Researcher: The target is a DUF305 domain-containing protein from Acidiphilium.

Target sequence: MMQAMDHMDHAMAAAPMNGDPDHDFLSMMIPHHQGAIEMAKLILLYGKNVHIRNLAEGIIAEQENEIQIMRHWLAMMPPVTHP

Starting binder: SRRRALREARRERRELEAIRERLEPISPIFVAVVDADKRILDRGLEALEAVPDDEEDEDEVIFALALIIFLARFVIRPLRRYA

The two are predicted to dock like this:
């Protein structure tokens, strides 16, 4: 869990920012969701309870779907202005 | 303990609802992401509450509750600057 949180923290700090609240939120939420997927995968690697493992699989699938939607929203936003 | 972790997860879920209400006039994208995460948190809490109180499963339940708390907290924290 600690490594996944560290990777998430670094990815969120490196997320592209342009000052638009919607853009900046989505850019941070993608690596946040990726971190949640990593932690859910630890449940699948080490967990034994079938109901908790089923929950982890559901979380992974839903978080991956949300990432796709958020990437789509970012792609439809006005371009980030960088020199 | 499991009961303490469950209370904390429920507290974070309530905080997510409160911040959602404050963000509704500000950004539909913020609300859409929050609503998707609320669904995951509600299903997760329901599933984890249903796991029998068994010493063998307690560490797995607590770890899964930590994931639920992580999901809620790391959405709430970035949004506070906008609400």
């Amino acid at each position: 869990m600690m490594q996944a949180m560290d990777h998430m923290d670094h990815a969120m700090a490196a997320a592209p920012m342009n000052g638009d609240p919607d853009h900046d939120f989505l850019s941070m939420m993608i690596p946040h969701h990726q971190g949640a997927i990593e932690m859910a995968k630890l449940i699948l690697l080490y967990g034994k309870n079938v109901h908790i493992r089923n929950l982890a699989e559901g979380i992974i699938a839903e978080q991956e779907n949300e990432i796709q939607i958020m990437r789509h929203w970012l792609a439809m936003m006005p371009p980030v202005t960088h020199p | 303990s499991r009961r303490r972790a469950l209370r904390e997860a429920r507290r974070e879920r309530r905080e997510l609802e409160a911040i959602r209400e404050r963000l509704e006039p500000i950004s539909p994208i913020f609300v859409a992401v929050v609503d998707a995460d609320k669904r995951i948190l509600d299903r997760g809490l329901e599933a984890l509450e249903a796991v029998p109180d068994d010493e063998e499963d307690e560490d797995e339940v607590i770890f899964a509750l930590a994931l639920i708390i992580f999901l809620a907290r790391f959405v709430i924290r970035p949004l506070r600057r906008y609400a």

All structures and binding outcomes here are computed predictions, not measurements.

With the starting binder as our template, the best design so far, does A32L+R81M make it attach better?

Modeller: No, it is predicted to attach less well. Binder position 32, in helix 2, rests on target W73 as either alanine or leucine. In helix 3, M81 reaches target M17 and M28 where arginine had no steady partner, while binder F74 loses target M8. Neither replacement can be blamed alone.

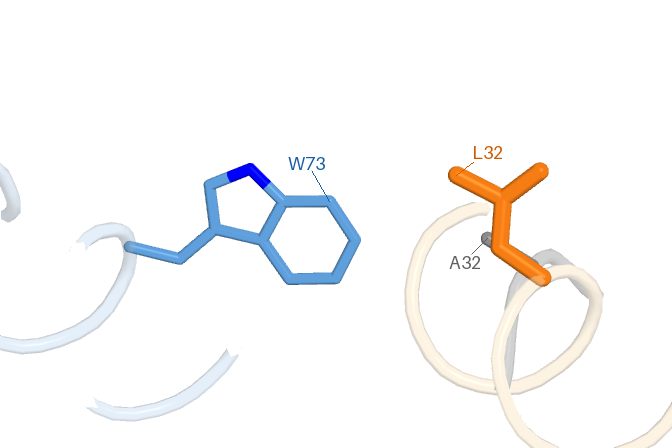
A32L beside target W73, with the old side chain gray, the new one orange and the target's residues blue. These views use one predicted model apiece and draw its polar contacts as dashes; only those that persist from model to model count as bonds in the text.

Researcher: Consider D37Q. Does it raise, lower or preserve binding?

Modeller: It raises predicted binding and enters the template. The binder's aspartate in helix 2 sat near target E66, negative against negative. Glutamine only grazes target H32, so the likely benefit is relief of that repulsion. The backbone of binder L71 also gains a hydrogen bond to H32.

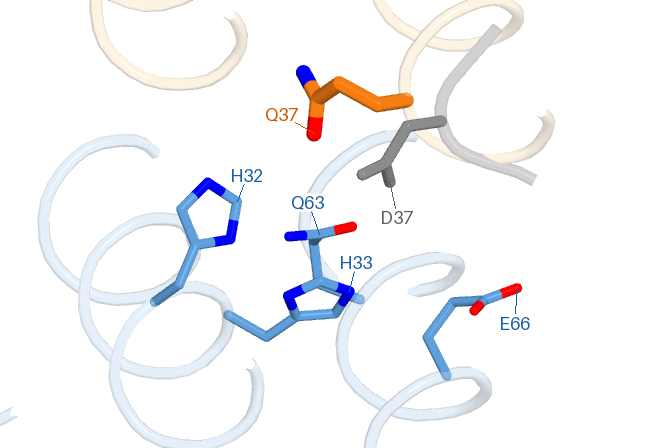
D37Q with target H32, H33, Q63 and E66.

Researcher: Should I68W be avoided?

Modeller: Yes, predicted binding drops sharply. The isoleucine in binder helix 3 only brushed target I59. Tryptophan lies against both L55 and I59, but binder L48 loses L55. The large ring may disturb the neighboring packing.

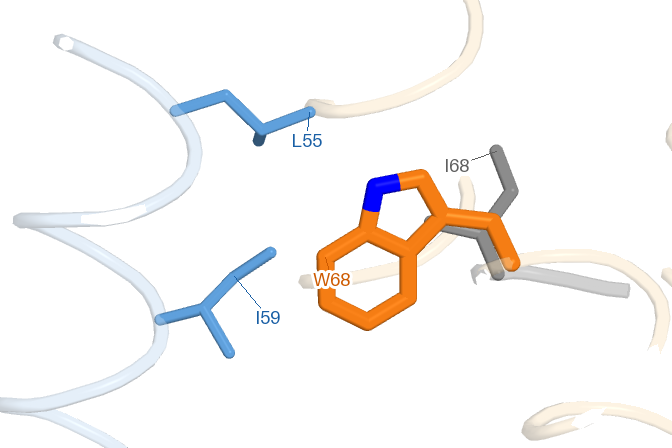
I68W with target L55 and I59.

Researcher: With L71V+Y82Q, would binding suffer?

Modeller: Yes, badly, in the prediction. In binder helix 3, L71 lay against target H32 and A36, with a backbone hydrogen bond to H32. The shorter valine loses that bond and only skims A36 and Q63. Q82 still meets target P21, but without an aromatic ring. Either change could be responsible.

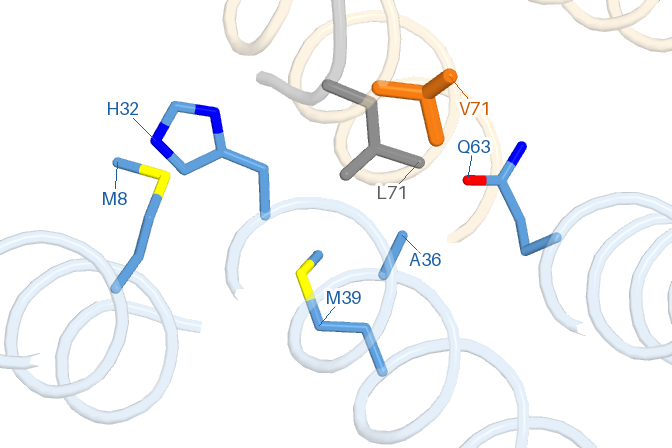
L71V with target M8, H32, A36, M39 and Q63.

Researcher: True or false: relative to the template, F30W would favor binding.

Modeller: False, it is predicted to disfavor binding. Tryptophan in binder helix 2 keeps phenylalanine's contacts with target P21 and F25 and adds a hydrogen bond to D22. However, binder V75 loses target H32, so the bigger ring may shift the fit.

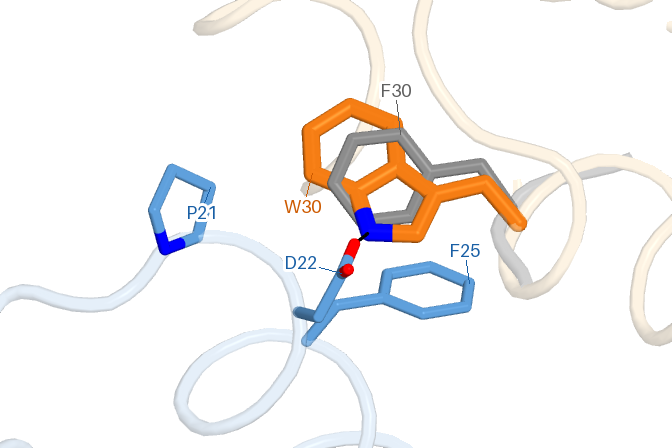
F30W with target P21, D22 and F25.

Researcher: Does the binder attach better after S27T?

Modeller: No, the modelled attachment is weaker. Serine and threonine in this binder loop both hydrogen-bond to target D22, so the contacts don't explain the loss.

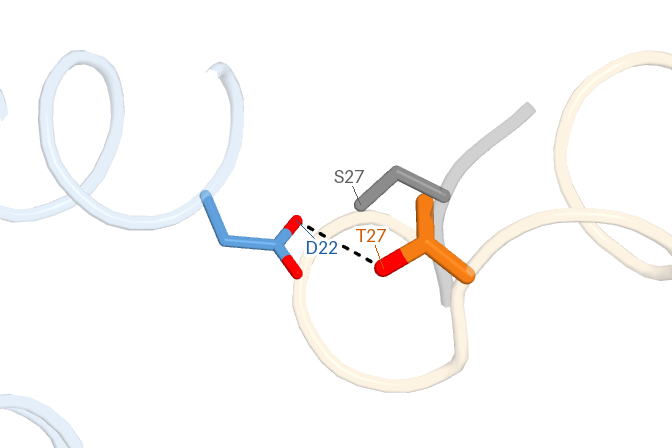
S27T with target D22.

Researcher: What does F30L do to binding?

Modeller: It greatly lowers predicted binding. The binder's phenylalanine spanned target P21 and F25, whereas leucine touches only F25. Reaching P21 may matter, although tryptophan shows that reach alone is not enough.

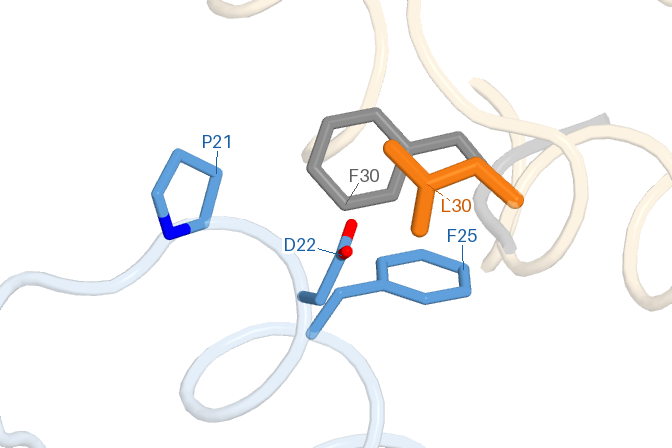
F30L with target P21, D22 and F25.

Researcher: Is V33L one to avoid?

Modeller: Yes, predicted binding falls steeply. Valine in binder helix 2 nestles against target F25 and M29. Leucine keeps F25 but trades M29 for M70, and binder V75 loses target H32. This hydrophobic spot may have little room for a longer side chain.

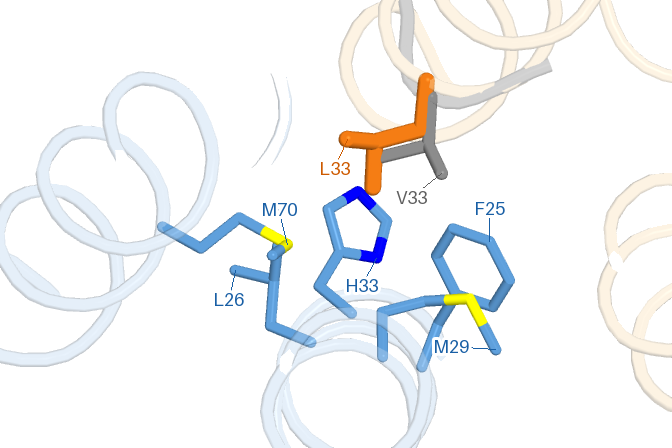
V33L with target F25, L26, M29, H33 and M70.

Researcher: Would I29R hurt binding?

Modeller: Yes, binding is expected to suffer. Isoleucine in binder helix 2 touches target D22, L26 and W73. Arginine forms a salt bridge with D22 and lies along W73 and M77, but gives up L26. The charge pair apparently does not repay the lost hydrophobic fit.

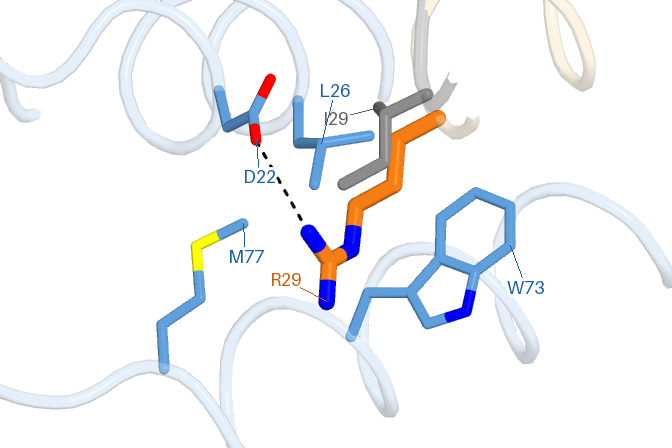
I29R with target D22, L26, W73 and M77.

Researcher: True or false: Y82H would favor binding.

Modeller: False, the prediction is far worse. Near the binder's C-terminus, histidine still contacts target P21, as tyrosine did. Its smaller, more polar ring may cover the proline less well, though the contacts leave the size of the drop unexplained.

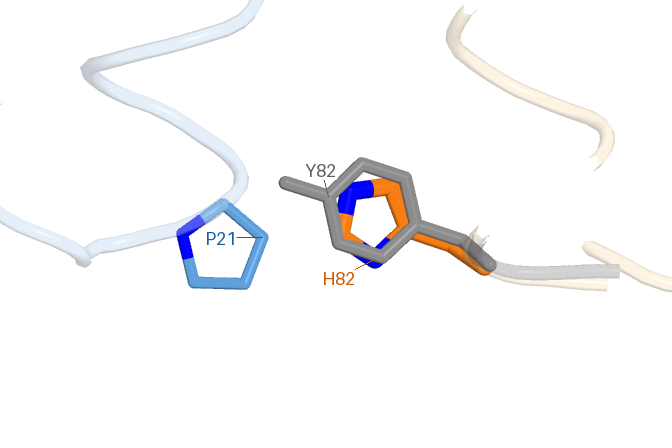
Y82H with target P21.

Researcher: Does Y82F make the binder attach better?

Modeller: No, it is predicted to attach less well. Phenylalanine keeps target P21 and adds F25 and M28, while binder F74 loses target M12. Only a hydroxyl is removed, so that group may help position the ring, though it shows no hydrogen bond to the target.

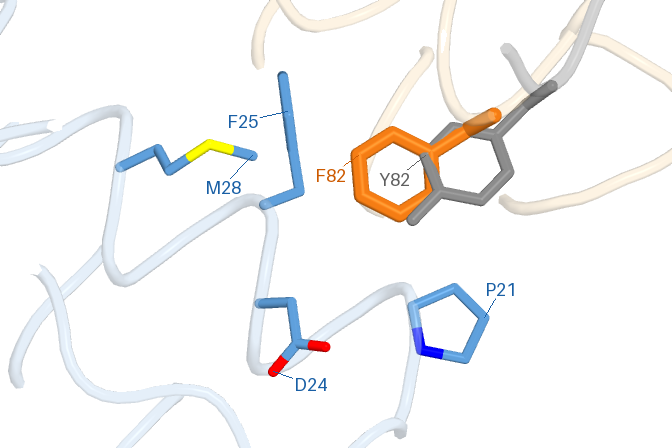
Y82F with target P21, D24, F25 and M28.

Researcher: Consider G44F+E60Q. Is binding raised, lowered or preserved?

Modeller: Lowered, in the prediction. In binder helix 2, glycine scarcely met target L55, while phenylalanine covers L55 and I59. In helix 3, Q60 keeps glutamate's hydrogen bonds to the backbone of target K48 and N49, but loses its packing against K48. Added bulk and lost charge cannot be separated here.

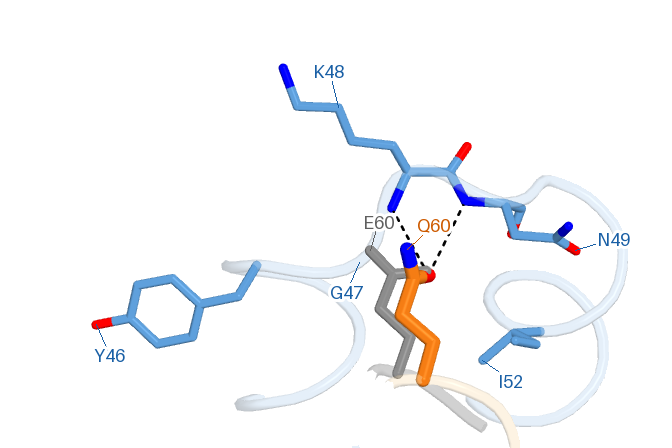
E60Q with target Y46, G47, K48, N49 and I52.

Researcher: Should we avoid I40T?

Modeller: No, it boosts predicted binding and joins the template. Isoleucine in binder helix 2 leaned on target I59, whereas threonine hydrogen-bonds to E62. Binder Q37 also gains a hydrogen bond to target Q63, and binder L67 picks up I59. A small polar side chain seems to suit this acidic patch.

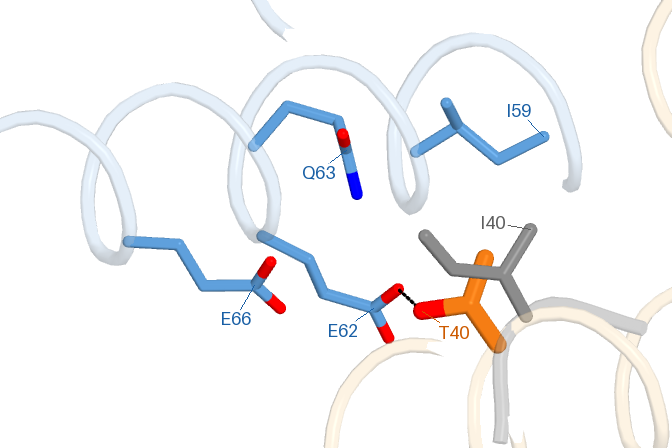
I40T with target I59, E62, Q63 and E66.

Researcher: With F30M+L71M, would binding suffer?

Modeller: No, predicted binding improves, and both enter the template. Binder M30 retains target P21 and F25. Binder M71 keeps A36 and the backbone hydrogen bond to H32, and takes over target I59 from binder L67. Flexible, unbranched methionines may adapt well to these surfaces, but neither can be credited alone.

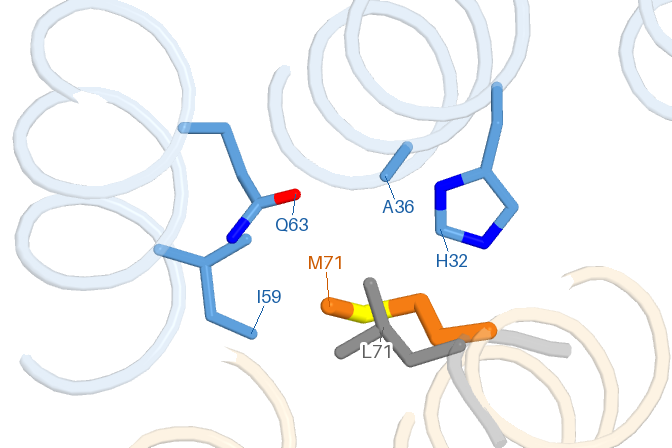
L71M with target H32, A36, I59 and Q63.

Researcher: True or false: A83L would favor binding.

Modeller: False, predicted binding is about the same, so the template stays. The binder's last residue has no lasting contact with the target as alanine or leucine.

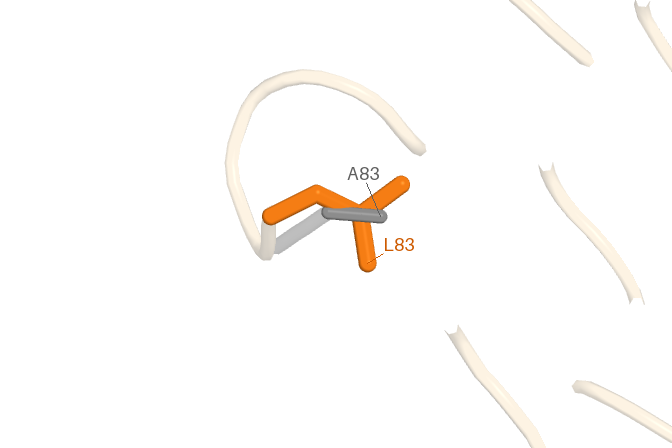
A83L, with no target residue near enough to be drawn.

Researcher: Is attachment better after E60I+A66G?

Modeller: No, it is predicted to be about as before, and neither is kept. Binder I60 gives up the hydrogen bonds to the backbone of target K48 and N49, keeps G47 and gains I43 and I52. Hydrophobic contact may offset the lost bonds. Also in helix 3, G66 grazes target M1, where alanine had no steady contact.

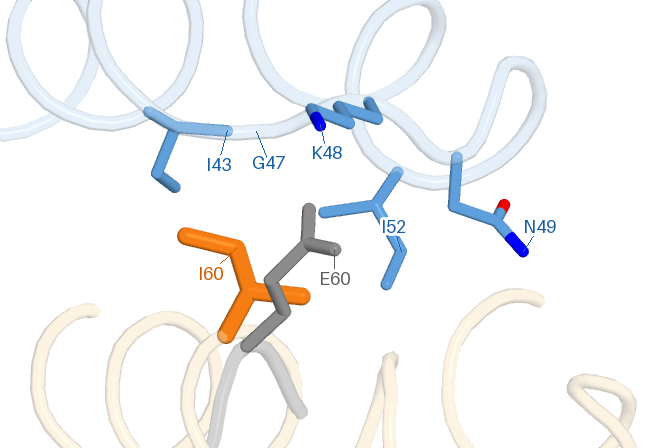
E60I with target I43, G47, K48, N49 and I52.

Researcher: How does P78A affect binding?

Modeller: It lowers predicted binding. Proline in binder helix 3 sits against target M28, while alanine meets F25 instead. Binder F74 shifts from target D9 toward M28 and M29, and binder V75 loses target H32. Proline may shape this end of the helix to fit the target.

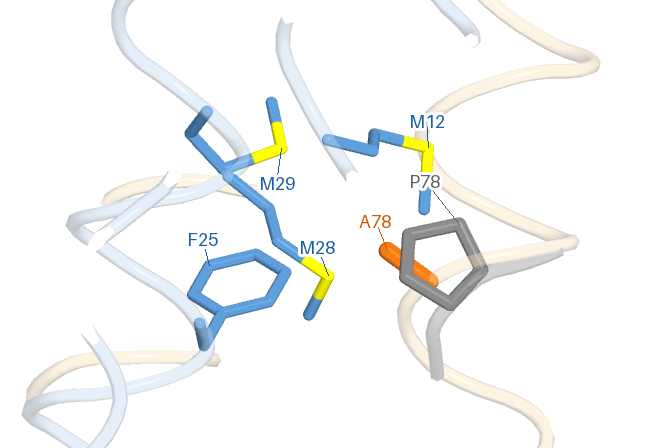
P78A with target M12, F25, M28 and M29.

Researcher: Should V51I be avoided?

Modeller: Not necessarily; it is neutral in the prediction and is not carried forward. Valine and isoleucine in this binder loop both touch target I52, so the extra carbon finds no new partner.

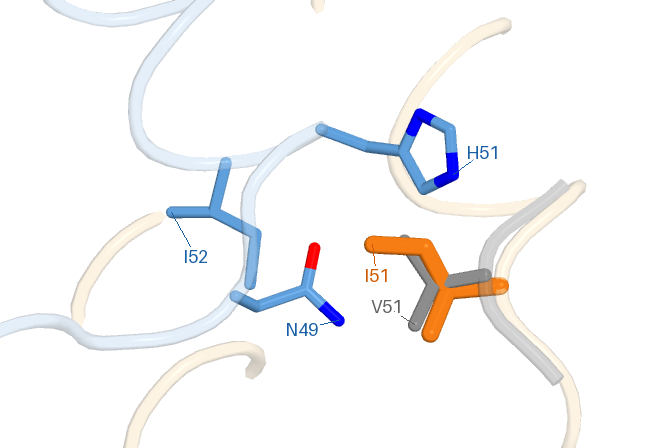
V51I with target N49, H51 and I52.

Researcher: Would binding suffer with A47V?

Modeller: No, predicted binding holds steady, and the template is unchanged. Valine in binder helix 2 reaches target H51 and L55, where alanine had no stable contact, but this brings no clear benefit.

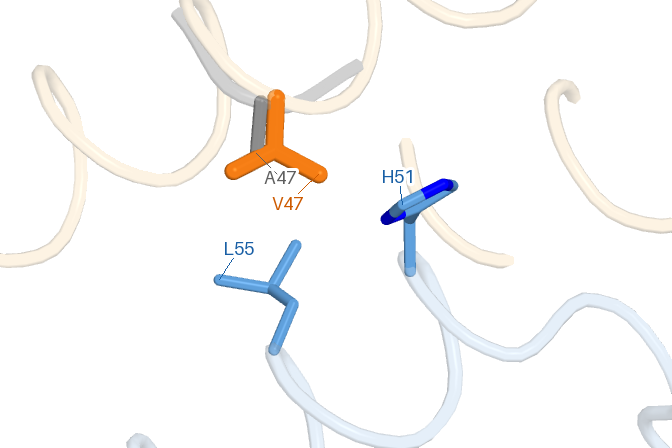
A47V with target H51 and L55.

Researcher: Which design is best overall?

Modeller: The one carrying F30M+D37Q+I40T+L71M. It is predicted to bind far better than the start, with a confidently modelled interface.

Final binder: SRRRALREARRERRELEAIRERLEPISPIMVAVVDAQKRTLDRGLEALEAVPDDEEDEDEVIFALALIIFMARFVIRPLRRYA

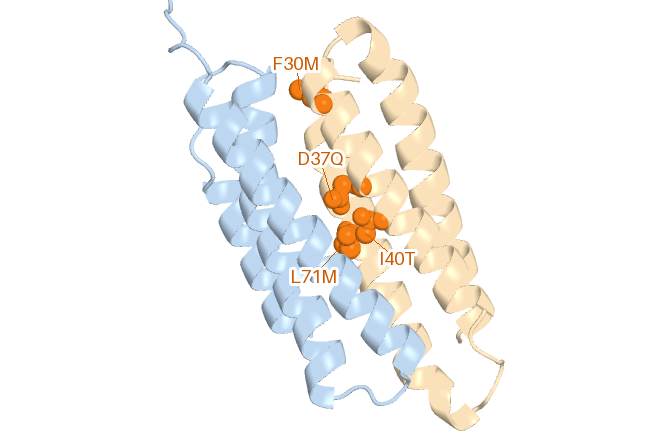
The whole final complex, with the target pale blue, the binder pale orange and side chains that differ from the start as orange spheres.

Researcher: What does this target want from a binder?

Modeller: The predictions favor closely fitted hydrophobic side chains along two helices. In binder helix 2, I29 meets target L26 and W73, M30 spans P21 and F25, and the compact V33 meets F25 and M70. In binder helix 3, F63, L67 and M71 cover the target surface around A36, M39, I43 and I59, while F70 and F74 meet target M5, M8 and M12. Binder P78 against target M28 and binder Y82 against target P21 both fare better than the alternatives tried.

Near target E62 and E66, the predictions favor neutral hydrogen-bonding groups at binder Q37 and T40, alongside the salt bridge from binder R43 to E62. Binder S27 supplies a hydrogen bond to target D22, and binder R77 pairs with target D9.

They disfavor a negative charge at binder position 37, arginine at 29, threonine at 27, leucine or tryptophan at 30, leucine at 33 and tryptophan at 68. Slightly larger side chains at 47, 51 and 83 make little difference, and extra contacts alone do not ensure better predicted binding.